# Minibinder substitutions against a Roadblock/LC7 protein

The target is a Roadblock/LC7 domain-containing protein from Anaerolineae bacterium.

Target sequence: MTTKKRSERLADALVELLRESSDIDGAAIVGVDGLVYSANVPQKALDEEMVGATSAAILGLSKRSVGQLKRGDFKQALIQGDDGNIIVTSLNEETLLIGLTPNDVNLGMAFAETRNMIATLTAIL

Starting binder: SPAERDDAAFAEIKAGLGALDQRLRQEKVSRAGTLATLRSLLARVERLEHASNPVAKDLLRGALALSVARVEGMTEEQYRRVYNRYYGP

This is the structural model for those sequences.
């Protein structure tokens, strides 16, 4: 009952997110340095190490940008590509939630789904 | 060819990072052990001169460099909280 490791609880949470969401088709919890705590990125999407490394780069620029423009601490970023979207969400000072979507999704729903995961994930972390 | 050799090495470096992540999920890994692994991976990626995808190489190098700097700056307690996440309460 109390024997589930944190990594297993994180993995279970990502399984549930992908199962419940029609908009998010890949997700990862990564450290701010790009190390991957947990990932559920289907084989045809991407390798986890590059999701982590890319996310750390996005965070670095985004943190500096909001700081330089006096917008406070980084909270969330949306990067839109021709074939899908990346949503980077701060969970705490050490970790991020990465959401991947295909094209033609309801971005409002995708944002809401990632925001709804913050409380669940921070309770585990 | 040099590109093919570097691309194989890059794949091995990515696999090495994935293996470290897996170990951190399954067992306690000392700060010194984690740091030694990260430093080795960083040194290896920095030696690649002919990688077919230099953007991917630079992204991985940057993340590895950041990880090394972060672990180097941690106390043992900070490390235990952040990196030994799989044995926490």
């Amino acid at each position: 009952m109390t024997t589930k490791k944190r990594s297993e609880r994180l993995a279970d949470a990502l399984v549930e997110l992908l199962r419940e969401s029609s908009d998010i088709d890949g997700a990862a919890i990564v450290g701010v340095d790009g190390l991957v705590y947990s990932a559920n990125v289907p084989q045809k999407a991407l390798d986890e190490e590059m999701v982590g490394a890319t996310s750390a780069a996005i965070l670095g620029l985004s943190k500096r940008s909001v700081g330089q423009l006096k917008r406070g601490d980084f909270k969330q970023a949306l990067i839109q590509g021709d074939d899908g979207n990346i949503i980077v969400t701060s969970l705490n000072e050490e970790t991020l939630l990465i959401g991947l979507t295909p094209n033609d999704v309801n971005l409002g729903m995708a944002f809401a789904e990632t925001r709804n995961m913050i409380a669940t994930l921070t309770a585990i972390l | 060819s040099p590109a093919e050799r570097d691309d194989a090495a890059f794949a091995e470096i990515k696999a090495g990072l994935g293996a470290l992540d897996q170990r951190l999920r399954q067992e306690k890994v000392s700060r010194a052990g984690t740091l030694a692994t990260l430093r080795s991976l960083l040194a290896r990626v920095e030696r690649l001169e002919h990688a077919s995808n230099p953007v991917a190489k630079d992204l991985l190098r940057g993340a590895l460099a950041l990880s090394v700097a972060r672990v180097e700056g941690m106390t043992e307690e900070q490390y235990r909280r952040v990196y030994n996440r799989y044995y926490g309460p």

All structures and outcomes here are computed predictions about the binding interface, not measurements.

## 1. K14M, V82M, Y86F

Q: How does the starting binder respond to K14M, V82M and Y86F?

A: Predicted binding is greatly reduced. Originally, binder K14 forms a salt bridge with target D47, while V82 and Y86 meet target E94 and S7. The substitutions remove a charge and a hydroxyl, but the variant cannot be placed reliably, so the cause is unclear. The start remains the incumbent, the best design so far.

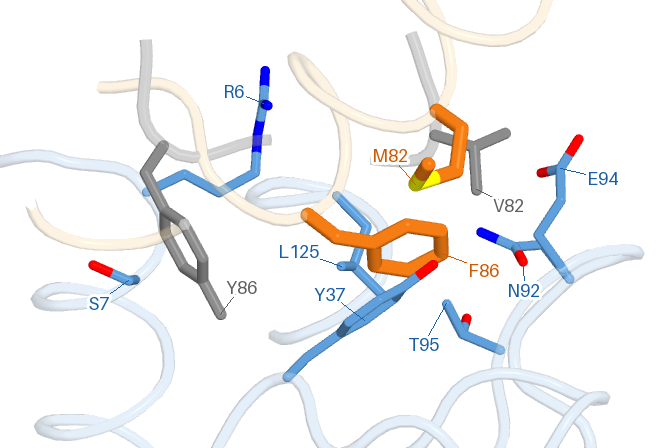
Y86F and V82M overlaid on the earlier pose, with old side chains gray, new ones orange, and target residues including S7, Y37 and E94 blue. These views use one predicted model apiece and draw its polar contacts as dashes; only those that persist from model to model count as bonds in the text.

## 2. K14R, A56E, Y87F

Q: What do K14R, A56E and Y87F do together?

A: The variant scores far below the incumbent. Arginine keeps the charge that pairs with target D47, glutamate adds an acid near hydrophobic target M50, and binder Y87 has no stable partner to lose. With no dependable binding mode, blame cannot be assigned.

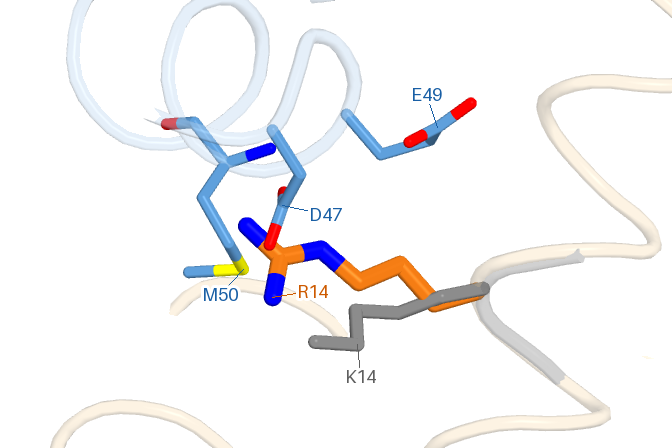
K14R overlaid on the earlier pose, near target D47, E49 and M50.

## 3. V82W

Q: What happens with V82W alone, in helix 4?

A: It is computed to be strongly favorable and becomes the incumbent. Valine rests against target E94, whereas tryptophan lies against target L35 and Y37 and hydrogen-bonds to the latter. Its broad ring probably covers this hydrophobic patch better. Binder Y86 also gains contacts with target Y37 and E94, although binder R25 loses its salt bridge to target E48.

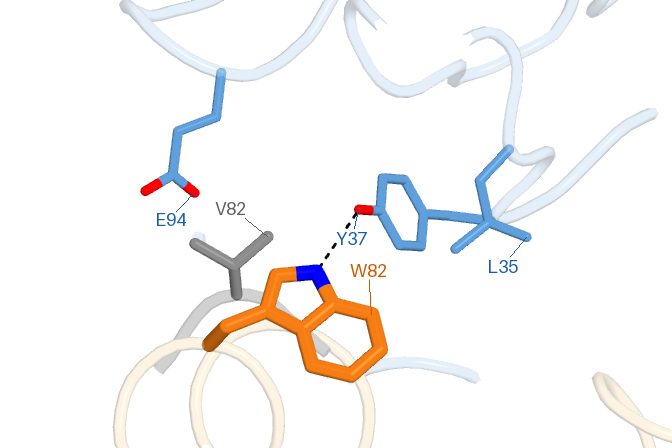
V82W with target L35, Y37 and E94.

## 4. G18W, L60S, R70Y

Q: With W82 in place, how do G18W, L60S and R70Y fare?

A: They are expected to reduce affinity sharply. Binder G18 and L60 only graze the target, but R70 pairs with target D33. Lost charge or crowding at position 18 could matter, though the variant's placement is too uncertain to tell.

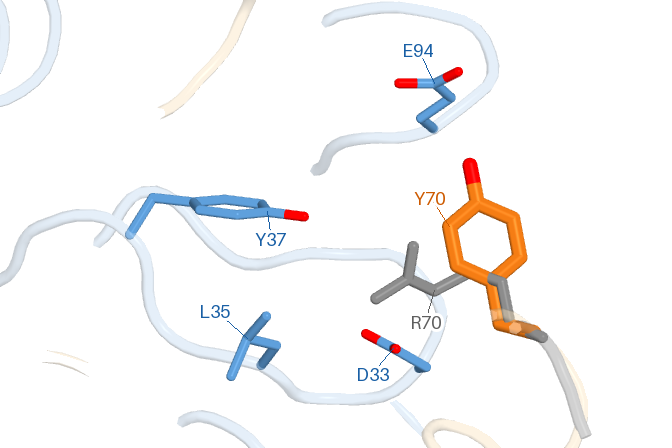
R70Y overlaid on the earlier pose, near target D33, L35 and Y37.

## 5. L17N, R70M, R85Y

Q: What follows from L17N, R70M and R85Y?

A: The combination is computed to be highly unfavorable. In the incumbent, L17 leans on target E49, and the arginines form salt bridges with target D33 and E94. Neutral replacements cannot preserve those bridges, but no trustworthy complex emerges to show what matters.

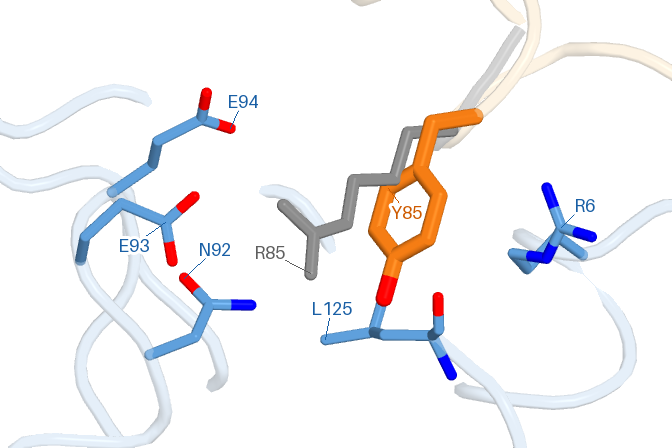
R85Y overlaid on the earlier pose, near target R6, E94 and L125.

## 6. A63V, R85K, P89M

Q: Do A63V, R85K and P89M alter predicted binding?

A: It is greatly reduced. Beforehand, binder A63 sits against target A53, R85 pairs with target E94, and P89 meets target T3 and R6. Valine might crowd the helix 3 contact, though the new arrangement is too uncertain to confirm this.

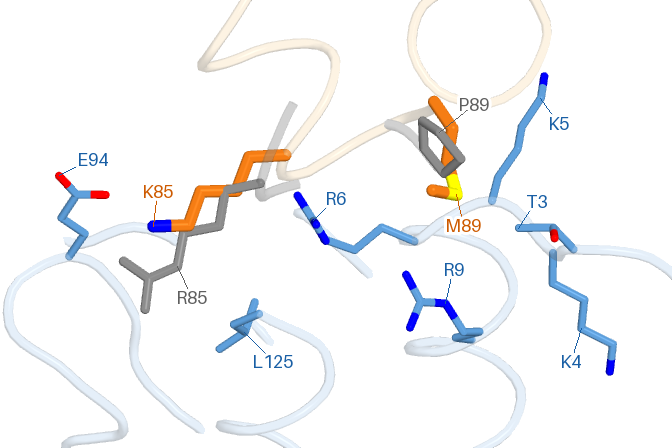
R85K and P89M with target T3, R6 and E94.

## 7. R25L, Q26L, Y87D

Q: Where do R25L, Q26L and Y87D leave the design?

A: It scores far below the incumbent. Binder R25 had hydrogen-bonded to the backbone of target Y37, and Y87 had rested against that residue, while Q26 lacked a regular partner. Losing either interaction could hurt, but the variant has no reliable placement.

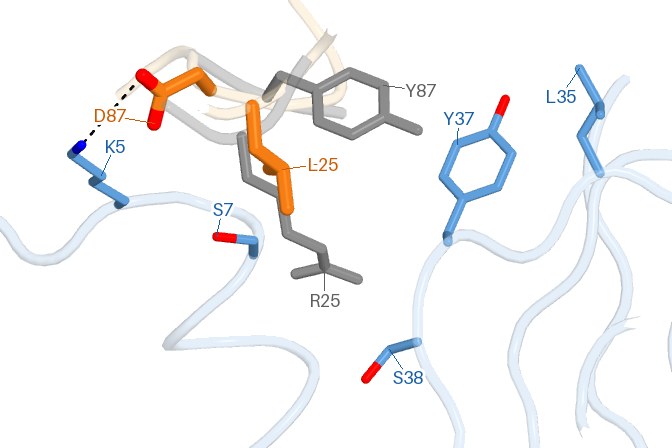
Y87D and R25L with target K5, S7 and Y37.

## 8. D21Q, Q78E, P89V

Q: What is the effect of D21Q, Q78E and P89V?

A: Predicted binding is greatly improved, and all three join W82 in the incumbent. In helix 1, D21 only brushes target V36. Q21 lies against target L35 and V36 and hydrogen-bonds to target E48 and the V36 backbone. A neutral amide plausibly suits this acidic neighborhood better than a carboxylate. Binder E78 makes no lasting contact, and V89 keeps proline's contacts with target T3 and R6. Q21 offers an explanation, but no substitution is isolated.

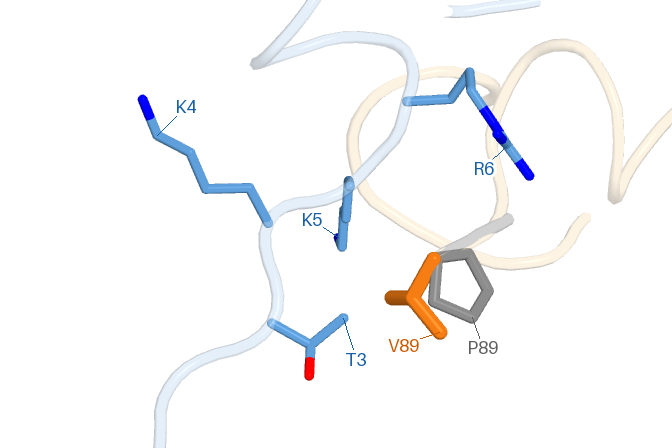
P89V with target T3, K4, K5 and R6.

## 9. Y87H

Q: How does Y87H, in helix 4, compare?

A: It scores below the new incumbent. Tyrosine rests on target Y37, while histidine only skims target K5, and binder Y86 loses its hydrogen bond to target E94. The smaller, more polar ring probably covers target Y37 less well.

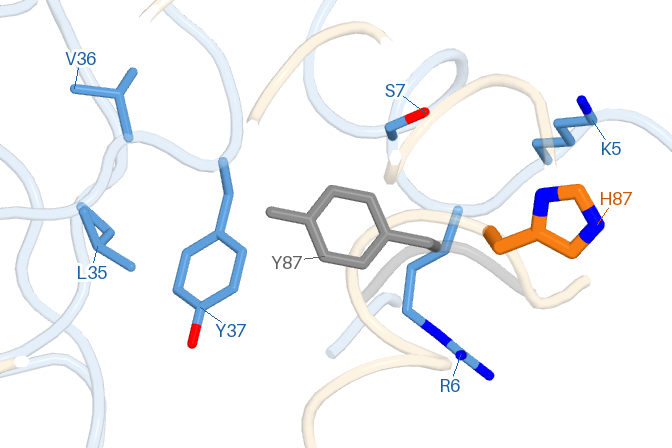
Y87H with target K5, S7 and Y37.

## 10. K14G, R25W, R85H

Q: What comes of K14G, R25W and R85H?

A: They are computed to be strongly unfavorable. Salt bridges to target D47, E48 and E94 disappear together. Binder W25 lies against target S7 and E8, and H85 engages target R6, but these contacts apparently do not compensate. Glycine may also destabilize helix 1.

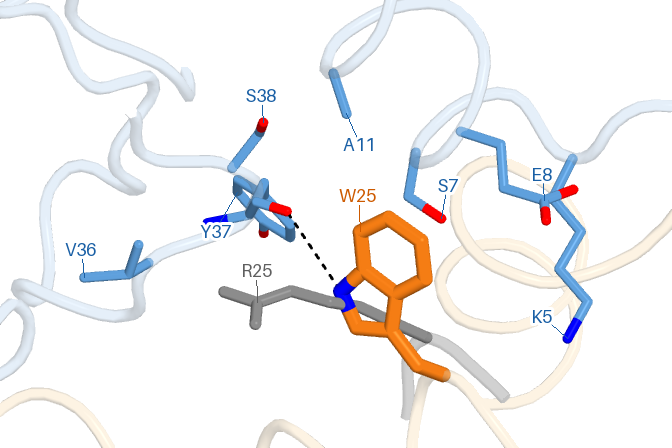
R25W with target K5, S7, E8 and Y37.

## 11. L66I

Q: Does L66I, in helix 3, make a difference?

A: Predicted binding is essentially unchanged, so L66 stays. Both isomers touch target D33, suggesting that the contact is insensitive to side-chain branching.

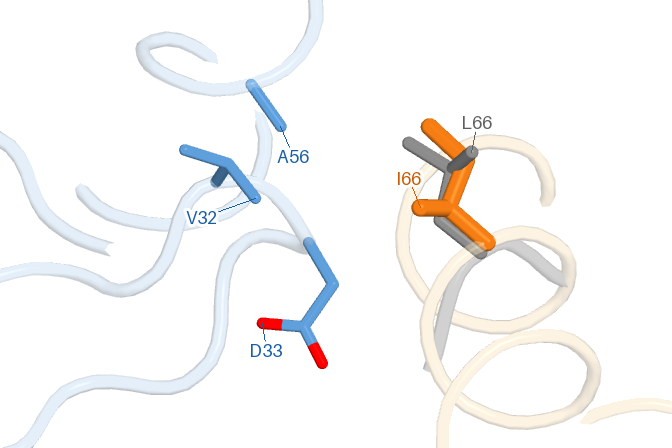
L66I with target V32, D33 and A56.

## 12. Q21I, R70Y, Y86I

Q: How does the binder take Q21I, R70Y and Y86I?

A: They are expected to reduce affinity substantially. Binder I21 loses glutamine's hydrogen bonds, and Y70 touches target D33 without a salt bridge. I86 keeps target Y37 but gives up target E94, T95 and L125. Each site loses polar bonding, so all may contribute.

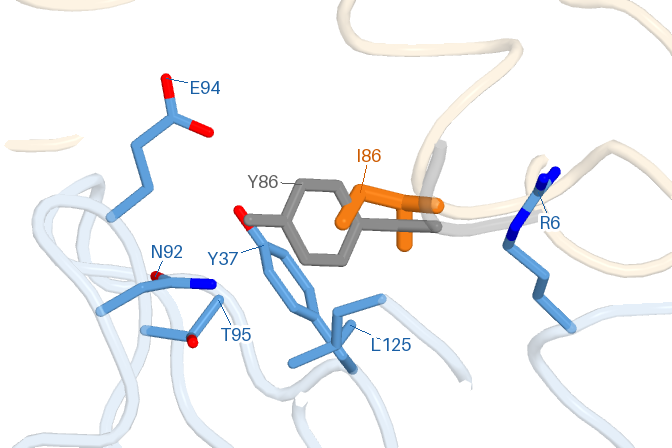
Y86I with target Y37, E94, T95 and L125.

## 13. K14A, R85K, Y87F

Q: What results from K14A, R85K and Y87F?

A: The variant scores about level with the incumbent and is not adopted. Alanine loses the bridge to target D47, lysine preserves the one to target E94, and phenylalanine still covers target Y37. Binder R70 also loses its bridge to target D33. Those lost pairings and the Y87 hydroxyl seem dispensable here, though new contacts from binder Y86 may compensate.

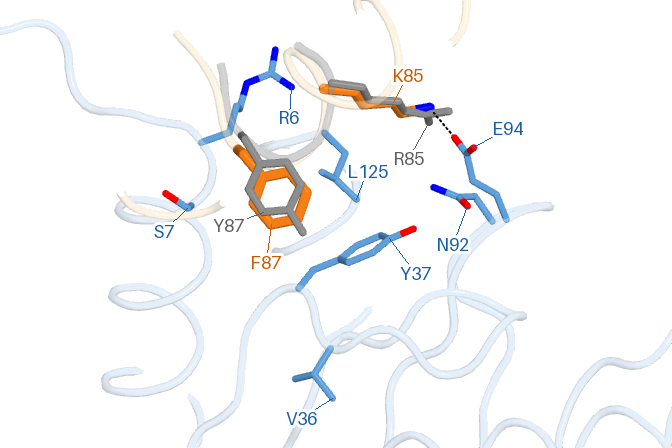
Y87F and R85K with target R6, S7, Y37 and E94.

## 14. Q21M, L24W, V89N

Q: How do Q21M, L24W and V89N affect the prediction?

A: Predicted binding is sharply reduced. Binder M21 and W24 both contact target L35, but the Q21 hydrogen bonds vanish, as does the bridge from binder R25 to target E48. N89 lets go of target T3. Added hydrophobic contact apparently cannot offset these losses.

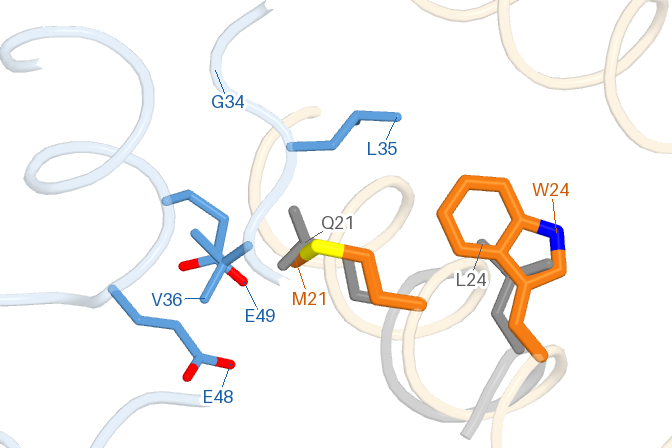
Q21M and L24W with target L35, V36, E48 and E49.

## 15. A63K, S67N, R85S

Q: What about A63K, S67N and R85S?

A: This variant scores far below the incumbent. Binder K63 reaches beyond target A53 to pair with target E49, N67 bonds to the backbone of target D33 instead of its side chain, and S85 loses target E94. Binder Q21 also loses its bond to target E48, so the larger helix 3 residues may disturb helix 1 despite their own new contacts.

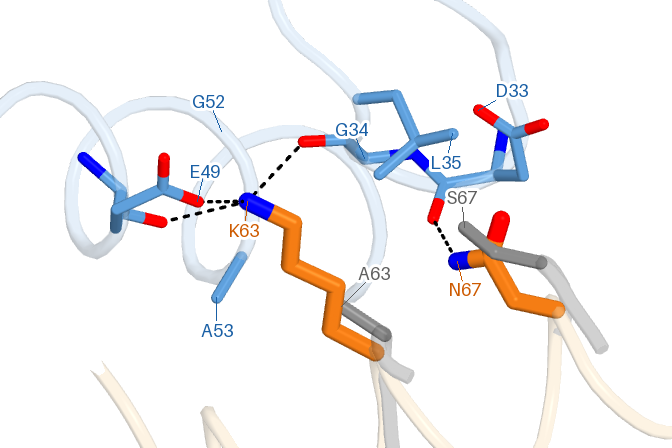
A63K and S67N with target D33, L35, E49 and A53.

## 16. L66A

Q: What does shortening a side chain with L66A do?

A: It is computed to be roughly neutral, and the incumbent stands. Alanine still touches target D33. As isoleucine is also tolerated, this position seems to demand little in size or shape.

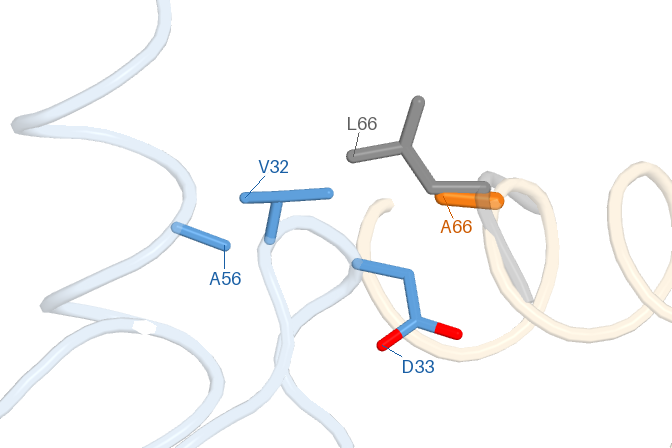
L66A with target V32, D33 and A56.

## 17. K28P, N53D, G73A

Q: How do K28P and N53D in the loops, plus G73A in helix 3, perform?

A: Predicted binding is about the same, and none is kept. These positions have no persistent target contact before or after, which probably explains the tolerance.

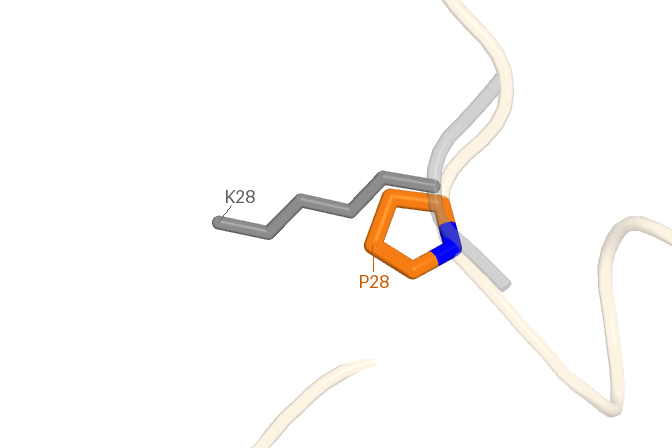
K28P, with no target residue near enough to draw.

## 18. R85M

Q: What does R85M do on its own?

A: It is expected to leave affinity about unchanged, so R85 stays. Methionine gives up the salt bridge to target E94 and only grazes target R6 and L125. Losing that bridge alone is therefore unlikely to explain the earlier setbacks involving position 85.

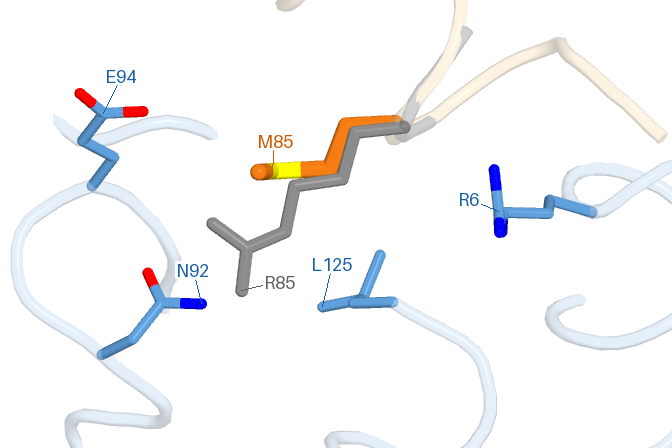
R85M with target R6, E94 and L125.

## 19. R25M, A56Y, R85A

Q: How do R25M, A56Y and R85A fare?

A: They are computed to be unfavorable. Binder Y56 makes fuller contact with target M50, but M25 loses arginine's links to target V36, Y37 and E48, and A85 loses target E94. Since R85M is tolerated, position 25 is a likelier cause than 85, though it is not tested alone.

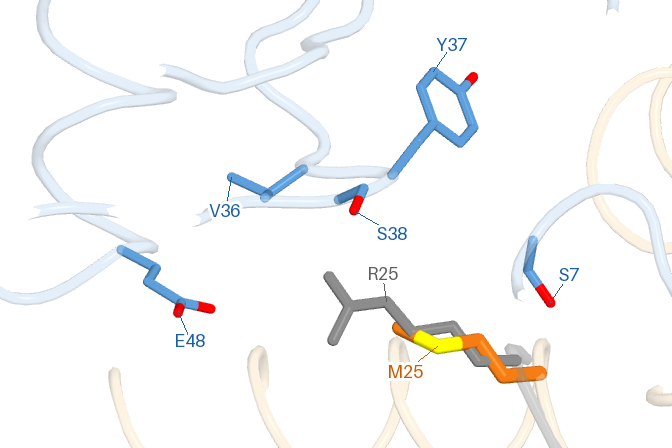
R25M with target S7, V36, Y37 and E48.

## What the predictions favor

The best design is variant 8, which carries D21Q, Q78E, V82W and P89V and scores far above the start.

Final binder: SPAERDDAAFAEIKAGLGALQQRLRQEKVSRAGTLATLRSLLARVERLEHASNPVAKDLLRGALALSVARVEGMTEEEYRRWYNRYYGV

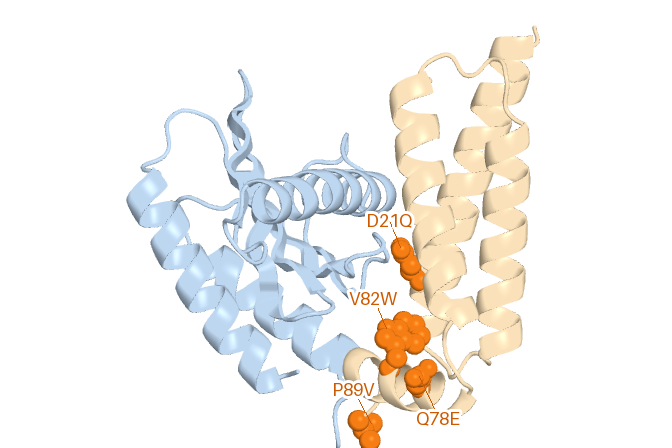
The final complex, with the target pale blue, the binder pale orange and side chains that differ from the start as orange spheres.

On binder helix 4, the predictions favor aromatic side chains around target L35 and Y37. Tryptophan at 82 has the clearest support. Position 87 prefers tyrosine to histidine and tolerates phenylalanine in one combination, while Y86 adds ring contacts and a hydrogen bond to target E94.

On helix 1, they favor hydrogen-bond donors, Q21 and R25, facing target E48 and the backbone of target V36 and Y37. On helix 3, they favor keeping small A63 against target A53, with S67 and R70 beside target D33. These preferences are inferred from combined substitutions.

Binder positions 66 and 85, and possibly 14, are more permissive. The predictions argue against hydrophobic replacements at 21 and 25, extra bulk at 63 and 67, and removing several polar interactions at once.